# Shaping a minibinder against a head-tail adaptor protein

A phenylalanine lies on a strand of the head-tail adaptor protein, its greasy ring sharing a surface with arginines, histidines and a glutamate. That mixed surface was the site for an 88-residue minibinder, modified one substitution at a time.

Target sequence: MTALYGDTVTILRAGYLVDKYGNPTSQRDWANATRTPVSGVSVQPDVSTEATGDRGTITTGWRLFTPKGRDLDLLATDRVEFDGMALEVDGEIARYRVSGRVHHVEARLKRVTG

Starting binder: GAIEIVKEQKEKLKEVENEEDVDEAIEDMIFGVEEEGLPAKLINKIHDAFRDFVLENNGDDDEDGIIDPELTKDQAIEFADILLEILQ

The two are predicted to dock like this:
């Protein structure tokens, strides 16, 4: 059996593109993003079962979990590469603490379109 | 399996005397169950249930997404029973 926290992801963090006049735009410069590999995490498919009778399970996204005591330097504006997929953070990152210590981190991820 | 892990950890919780041991027992319960190779749907349901339970009982989900469980022994035992119900 493979270890539950045996996944590796790459966190991509980008600044903003600048236009021809040197002004920052609202678009991220993903081609020059900082790439930080992170091992020892768990990436699980997030499966939707709709009550409408839709056929089968559909992977709507993924969840990223850290193990006990592990923090994660992930921002809601970062992207995550996993298993050849380009993913982005979907919503808020949940950061669990217990007694002032990091318990674990959970993030929802969705596929980047384009 | 997973049900027996929860029952074992629930019994360990009854003997815990300090806050740090309660915290560790909760982590062992949740993450130990996941190591049994549960389907992703069930793993996600367990984590949703834990988040909901923590927020209901210790109730301060600040706007930064920081969740601070601070469960008592009795609350952790109660969550163990909820987890057993989920796993049935």
């Amino acid at each position: 059996m493979t270890a539950l926290y045996g996944d590796t992801v790459t966190i991509l963090r980008a600044g903003y593109l600048v236009d021809k006049y040197g002004n920052p735009t609202s678009q991220r410069d993903w081609a020059n993003a900082t790439r930080t590999p992170v091992s020892g995490v768990s990436v699980q498919p997030d499966v939707s079962t709709e009550a409408t009778g839709d056929r089968g399970t559909i992977t709507t996204g993924w969840r990223l979990f850290t193990p006990k005591g592990r923090d994660l330097d992930l921002l809601a504006t970062d992207r995550v590469e996993f298993d050849g997929m380009a993913l982005e953070v979907d919503g808020e990152i949940a950061r669990y603490r217990v007694s002032g210590r990091v318990h674990h981190v959970e993030a929802r991820l969705k596929r980047v379109t384009g | 399996g997973a049900i027996e892990i929860v029952k074992e950890q629930k019994e360990k919780l009854k003997e815990v005397e300090n806050e740090e041991d309660v915290d560790e027992a909760i982590e062992d319960m949740i993450f130990g169950v996941e190591e049994e190779g549960l389907p992703a749907k069930l793993i996600n349901k367990i984590h949703d249930a834990f988040r909901d339970f923590v927020l209901e009982n210790n109730g301060d989900d600040d706007e930064d997404g920081i969740i601070d469980p601070e469960l008592t022994k009795d609350q952790a035992i109660e969550f163990a029973d909820i987890l057993l119900e989920i796993l049935q």

All structures here, and all verdicts on whether binding rose, fell or held, came from computation rather than measurement. The binder met the target with its second and third helices and a following loop. Each mutant was made from, and compared with, the working design, meaning the best one up to that point.

## Helix 2 beside the histidines

F31R left predicted affinity about where it was. The binder's Phe31 had rested against the target's His103 and His104, whereas arginine hydrogen-bonded to Tyr5 and leaned on Pro67. One set of contacts apparently paid for the other, and phenylalanine stayed.

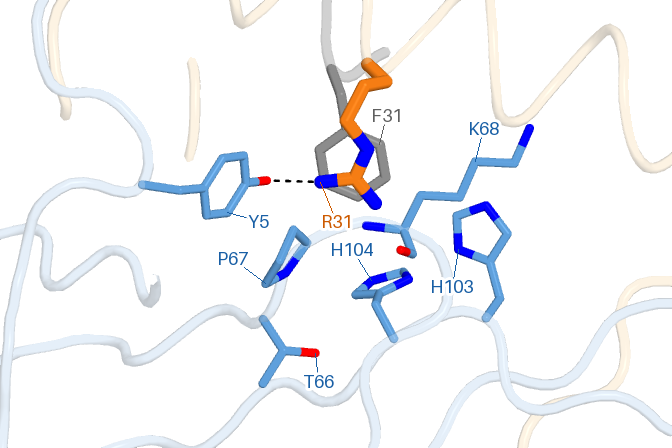
F31R near the target's Tyr5, Pro67, His103 and His104, with the old side chain in gray, the new one in orange and target residues in blue. Dashes in these pictures mark polar contacts in a single prediction; only those that persist from model to model count as bonds in the text.

F31V also made little difference to predicted binding and was set aside. The smaller valine only grazed the target's Tyr5 and His103, while the binder's Glu20 picked up a contact with Ser99. An aromatic ring was evidently not essential here.

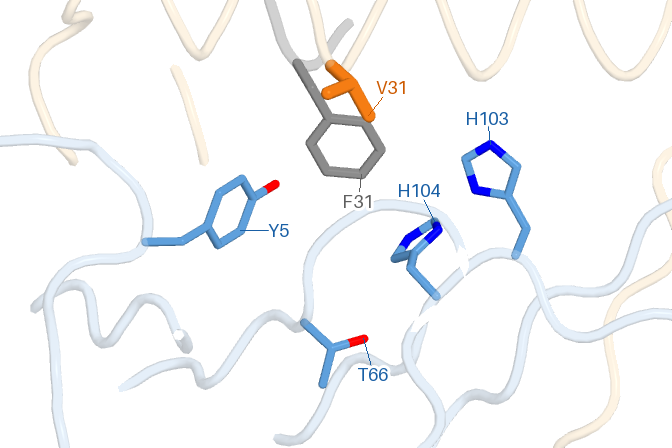
F31V beside the target's Tyr5, His103 and His104.

## Along helix 3

With N44Q, predicted affinity rose sharply. The binder's Asn44 had hydrogen-bonded to the backbone of the target's Pro45 and touched Arg63. Glutamine kept both, added hydrogen bonds to the target's own Gln44 and the Val47 backbone, and settled against Val47 and Phe65. Its extra methylene probably put the amide within reach of more partners. Elsewhere, the binder's Glu27 gained a salt bridge to Arg101, and its Arg51 and Pro69 met Tyr96. This mutant became the working design.

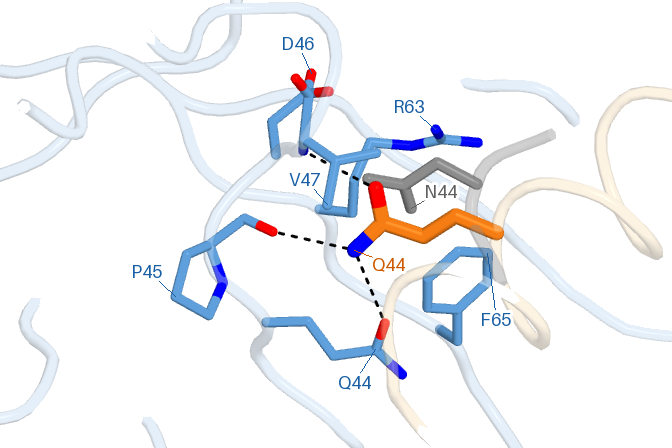
N44Q among the target's Gln44, Pro45, Val47, Arg63 and Phe65.

F53H made predicted binding stronger and was carried forward too. Neither side chain had a lasting contact with the target, so any effect was presumably indirect. The binder's Glu34 gained packing against Tyr5 and its Glu70 reached Val98 and Ser99, while its Asp23 left Val98. These shifts did not clearly explain the gain.

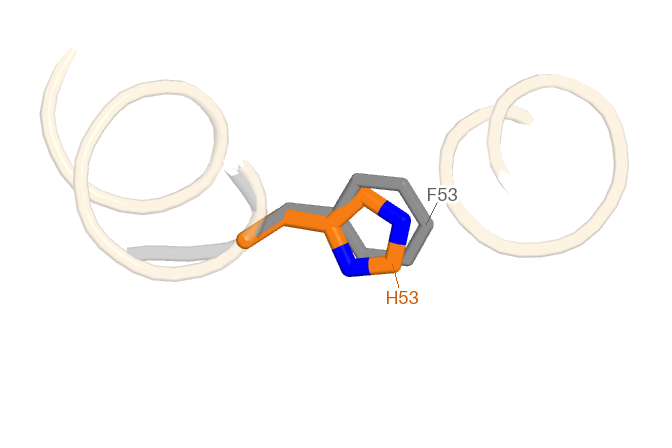
F53H, with no target residue near enough to be drawn.

After H47G, the binder was far less likely to bind, by the model. Its His47 had lain against the target's Phe65 and Glu106, hydrogen-bonding to the latter. With glycine, the complex could not be modelled with any confidence. Glycine removes both the ring and its polar nitrogens and also tends to destabilize helices, so several causes were plausible. Histidine remained.

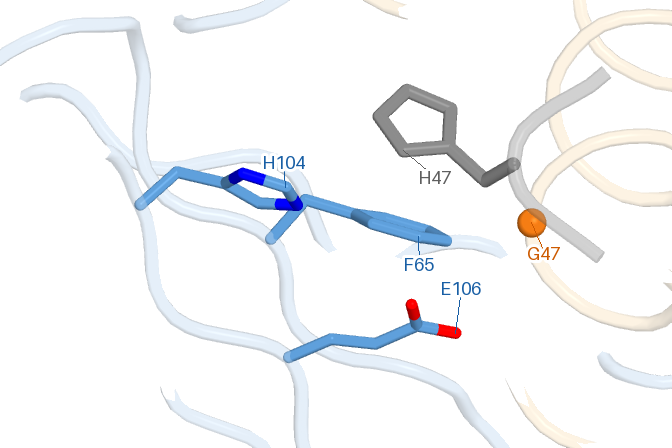
H47G facing the target's Phe65, His104 and Glu106.

## The loop and the two ends of helix 3

I66V preserved predicted affinity and was not adopted. Valine leaned on the target's Arg97 just as isoleucine had, suggesting that the extra carbon contributed little.

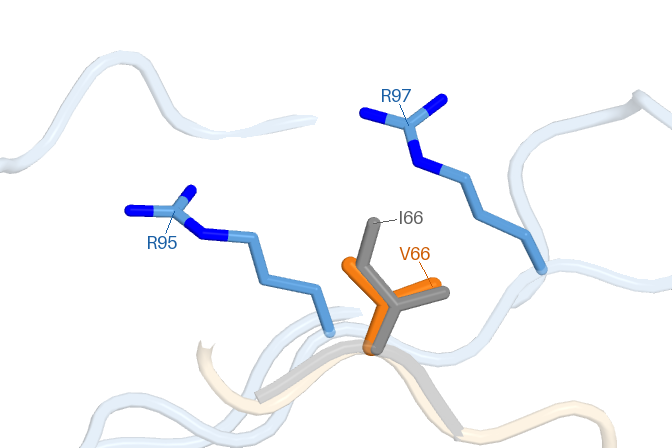
I66V next to the target's Arg95 and Arg97.

A40Y improved the modelled interface. In the working design, the binder's Ala40 touched only the target's Gln44, but tyrosine covered Pro45 as well. Aromatic rings often sit well against proline, which may account for the gain, even though the binder's Glu70 lost its contacts with Val98 and Ser99. Tyr40 joined Gln44 and His53 in the working design.

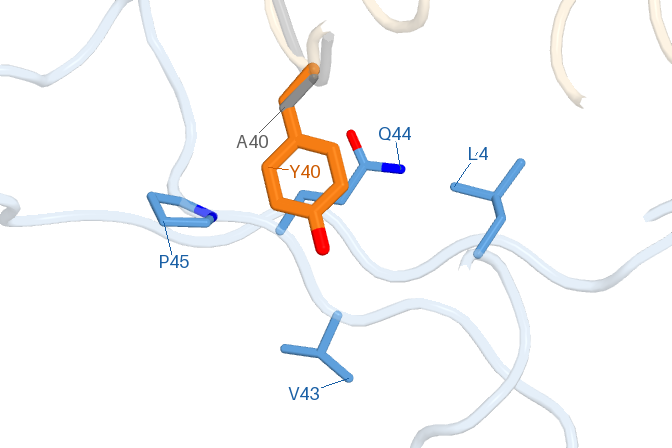
A40Y by the target's Leu4, Val43, Gln44 and Pro45.

R51K gave essentially unchanged predicted binding. The binder's Arg51 had sat near the target's Arg63 and Arg108, like charges that should repel it. Lysine lay against Tyr96 instead, but leaving the arginines brought no clear benefit, so Arg51 stayed.

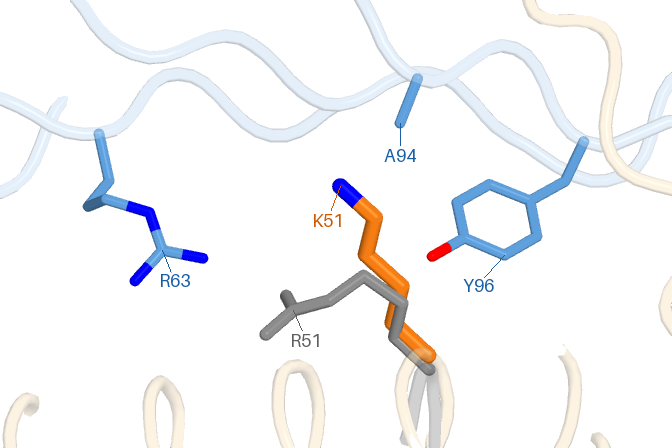
R51K with the target's Arg63, Ala94 and Tyr96.

I67E caused a steep fall in predicted affinity and was dropped. The binder's Ile67 had formed backbone hydrogen bonds with the target's Arg95 and Arg97 while its side chain rested on Tyr96. Glutamate kept only a faint contact with Arg95, although the neighbouring Ile66 took up a backbone bond to that residue. The likely lesson is that a hydrophobic side chain on Tyr96 holds the loop in register with the target's strand.

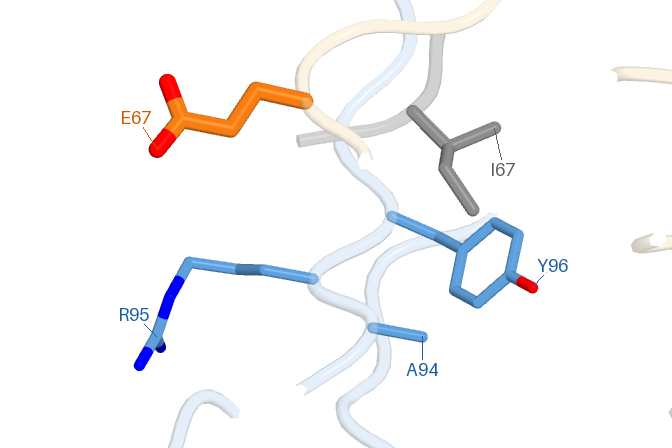
I67E alongside the target's Ala94, Arg95 and Tyr96.

## Side chains flanking the helices

Under E34L, predicted binding held steady. The binder's Glu34 had nestled against the target's Leu4 and Tyr5 and hydrogen-bonded to the tyrosine, while leucine merely brushed both. Other contacts shifted, including a new salt bridge from the binder's Asp28 to Lys68. The Tyr5 hydrogen bond appeared dispensable, but with nothing gained, glutamate was kept.

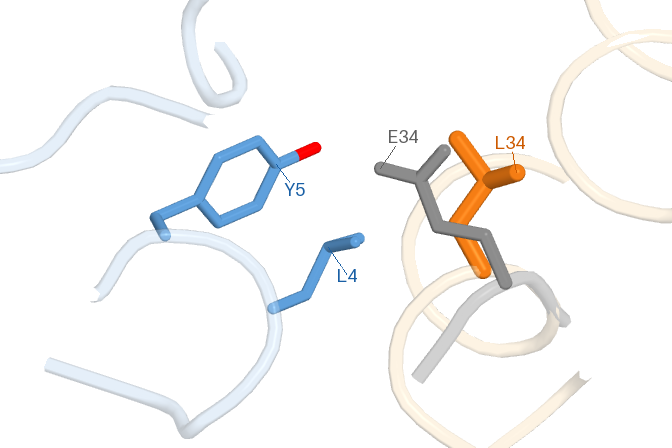
E34L near the target's Leu4 and Tyr5.

R51Y weakened predicted binding. Tyrosine removed the positive charge near the target's Arg63 and Arg108, yet hardly reached Tyr96, and the binder's Pro69 lost its contacts with Tyr96, Arg97 and His103. Since lysine had been tolerated, a flexible, positively charged chain may suit this position better than a stiff ring, which perhaps disturbed the loop. The working design kept arginine.

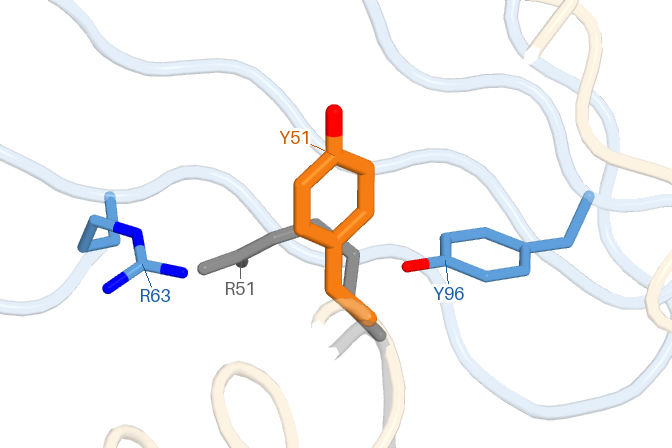
R51Y beside the target's Arg63 and Tyr96.

K41H had no appreciable effect on the modelled interface and was passed over. Lysine and histidine both lay against the target's Val47, so this contact did not seem to depend on a firm positive charge.

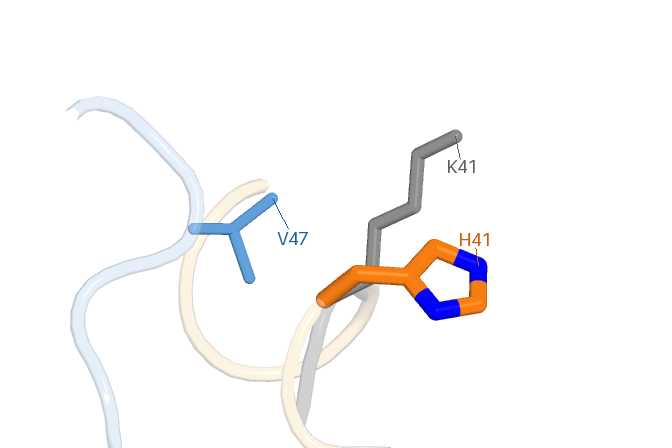
K41H against the target's Val47.

For E27L, predicted affinity was level with the working design, which stayed as it was. The binder's Glu27 had touched the target's Lys68 and His103 and formed a salt bridge with Arg101. Leucine retained only His103. The binder's Glu24 and Asp28 both gained salt bridges to Lys68, so neighbouring acids may have compensated.

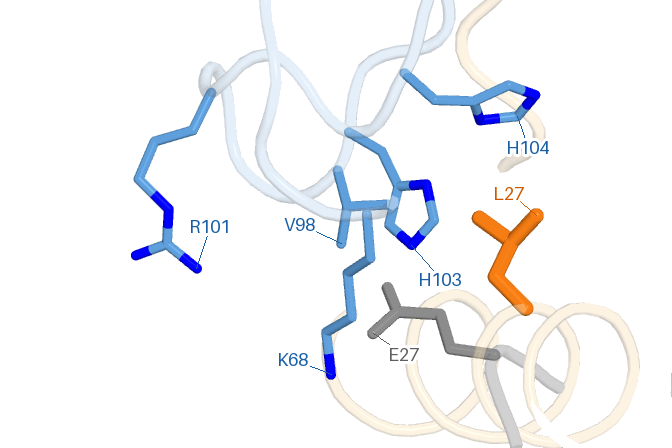
E27L among the target's Lys68, Val98, Arg101, His103 and His104.

## The Pro45 backbone and its surroundings

Q44E made predicted binding much weaker and was discarded. Glutamate still touched the target's Phe65 and formed a salt bridge with Arg63, but it lost glutamine's hydrogen bonds to the target's Gln44 and the backbone of Pro45 and Val47. It also brought a negative charge close to Asp46. The two side chains are nearly the same shape, but only the amide can donate hydrogen bonds, which probably mattered more than the new salt bridge.

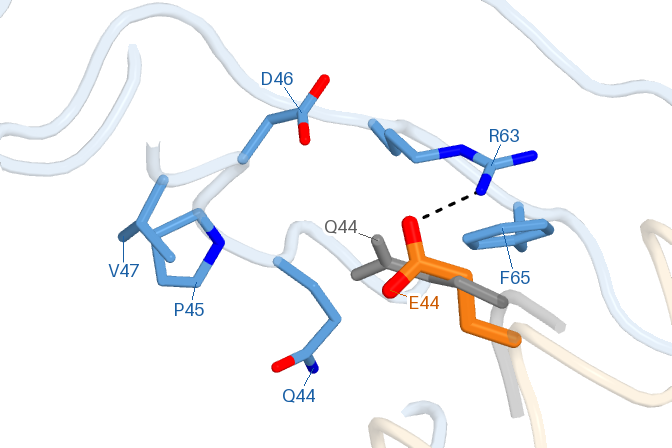
Q44E amid the target's Gln44, Pro45, Asp46, Val47, Arg63 and Phe65.

## The loop and the histidine patch

D64E left the design about as likely to bind, by the model, and was not retained. The binder's Asp64 had only skimmed the target's Glu92 and Ile93, and glutamate skimmed Ile93 alone, as might be expected at the fringe of a site.

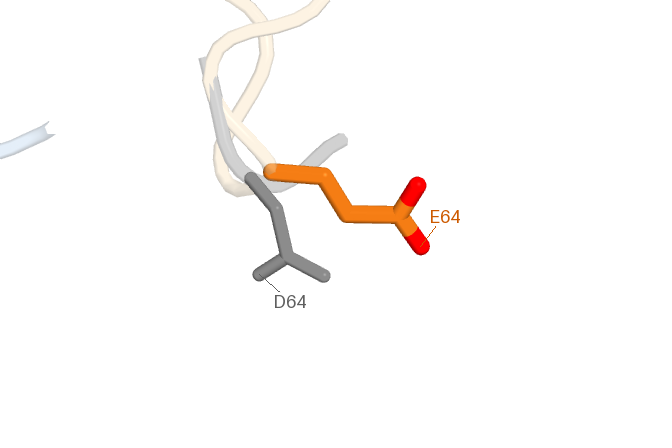
D64E, with no target residue within drawing range.

With F31N, the modelled interface deteriorated badly, so phenylalanine stayed. In the working design, the binder's Phe31 lay against the target's Lys68, His103 and His104, whereas asparagine scarcely reached Lys68. The binder's Glu27 also lost its salt bridge to Arg101, and its Phe50 left His103. Lost bulk alone seems an insufficient explanation, since valine had been tolerated, albeit in the starting design. Asparagine may have offered neither valine's nonpolar surface nor arginine's reach, and it is also a poor helix former.

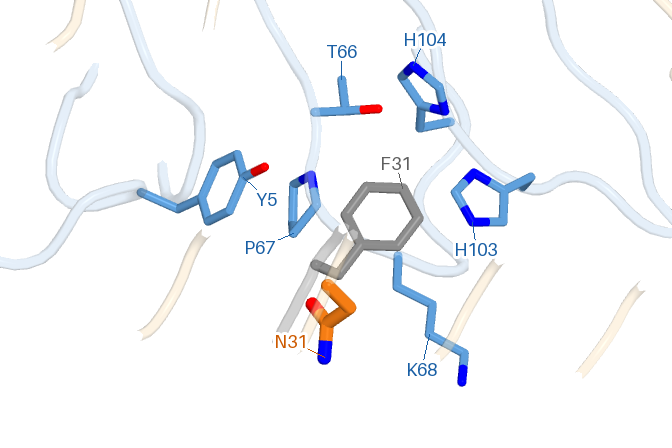
F31N near the target's Tyr5, Pro67, Lys68, His103 and His104.

P69M kept predicted affinity roughly constant and was not taken up. The binder's Pro69 had touched the target's Tyr96, Arg97, Val98 and His103. Methionine covered similar ground, reached His104 and, having the backbone NH that proline lacks, could hydrogen-bond to the Arg97 backbone. Losses elsewhere, including the bonds from the binder's Glu27 to Arg101 and its His47 to Glu106, may have cancelled the benefit.

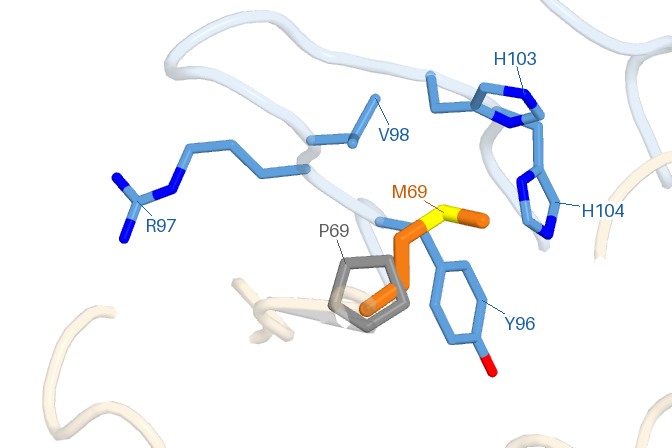
P69M with the target's Tyr96, Arg97, Val98, His103 and His104.

## What the target wants

The best design overall combined A40Y, N44Q and F53H. Its predicted binding was far stronger than that of the starting binder, and its interface was modelled with confidence.

Final binder: GAIEIVKEQKEKLKEVENEEDVDEAIEDMIFGVEEEGLPYKLIQKIHDAFRDHVLENNGDDDEDGIIDPELTKDQAIEFADILLEILQ

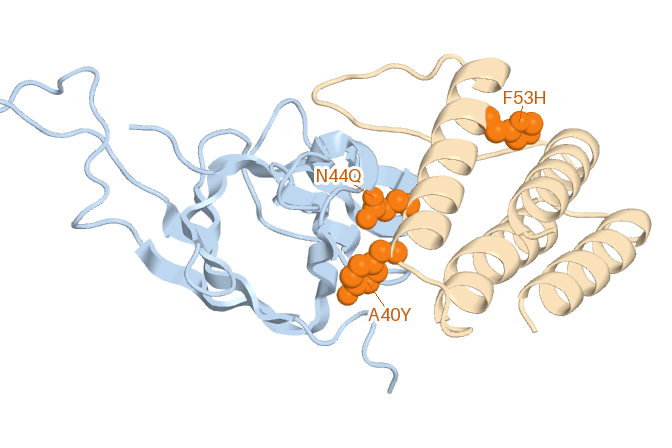
The whole final complex, with the target in pale blue, the binder in pale orange and the side chains that differ from the start as orange spheres.

The predictions favor an interface carried by binder positions 44, 47 and 67. Position 44 wants glutamine, a neutral amide long enough to reach the backbone of the target's Pro45 and Val47. Histidine at 47 suits the target's Phe65 and Glu106. Hydrophobic isoleucine at 67 rests on Tyr96 while its backbone pairs with that strand.

Around these anchors, the model prefers tyrosine to alanine at binder position 40, over the target's Pro45, and histidine to phenylalanine at 53, for reasons that remain unclear. Position 31 accepted phenylalanine, arginine or valine, and 51 accepted arginine or lysine. Positions 27, 34, 41, 64, 66 and 69 each tolerated the one alternative tried.

The predictions argue strongly against glutamate at 44 or 67, glycine at 47 and asparagine at 31, and more moderately against tyrosine at 51. Although the site is rich in arginines, an acid aimed at them was no substitute for backbone hydrogen bonds and close packing in these models.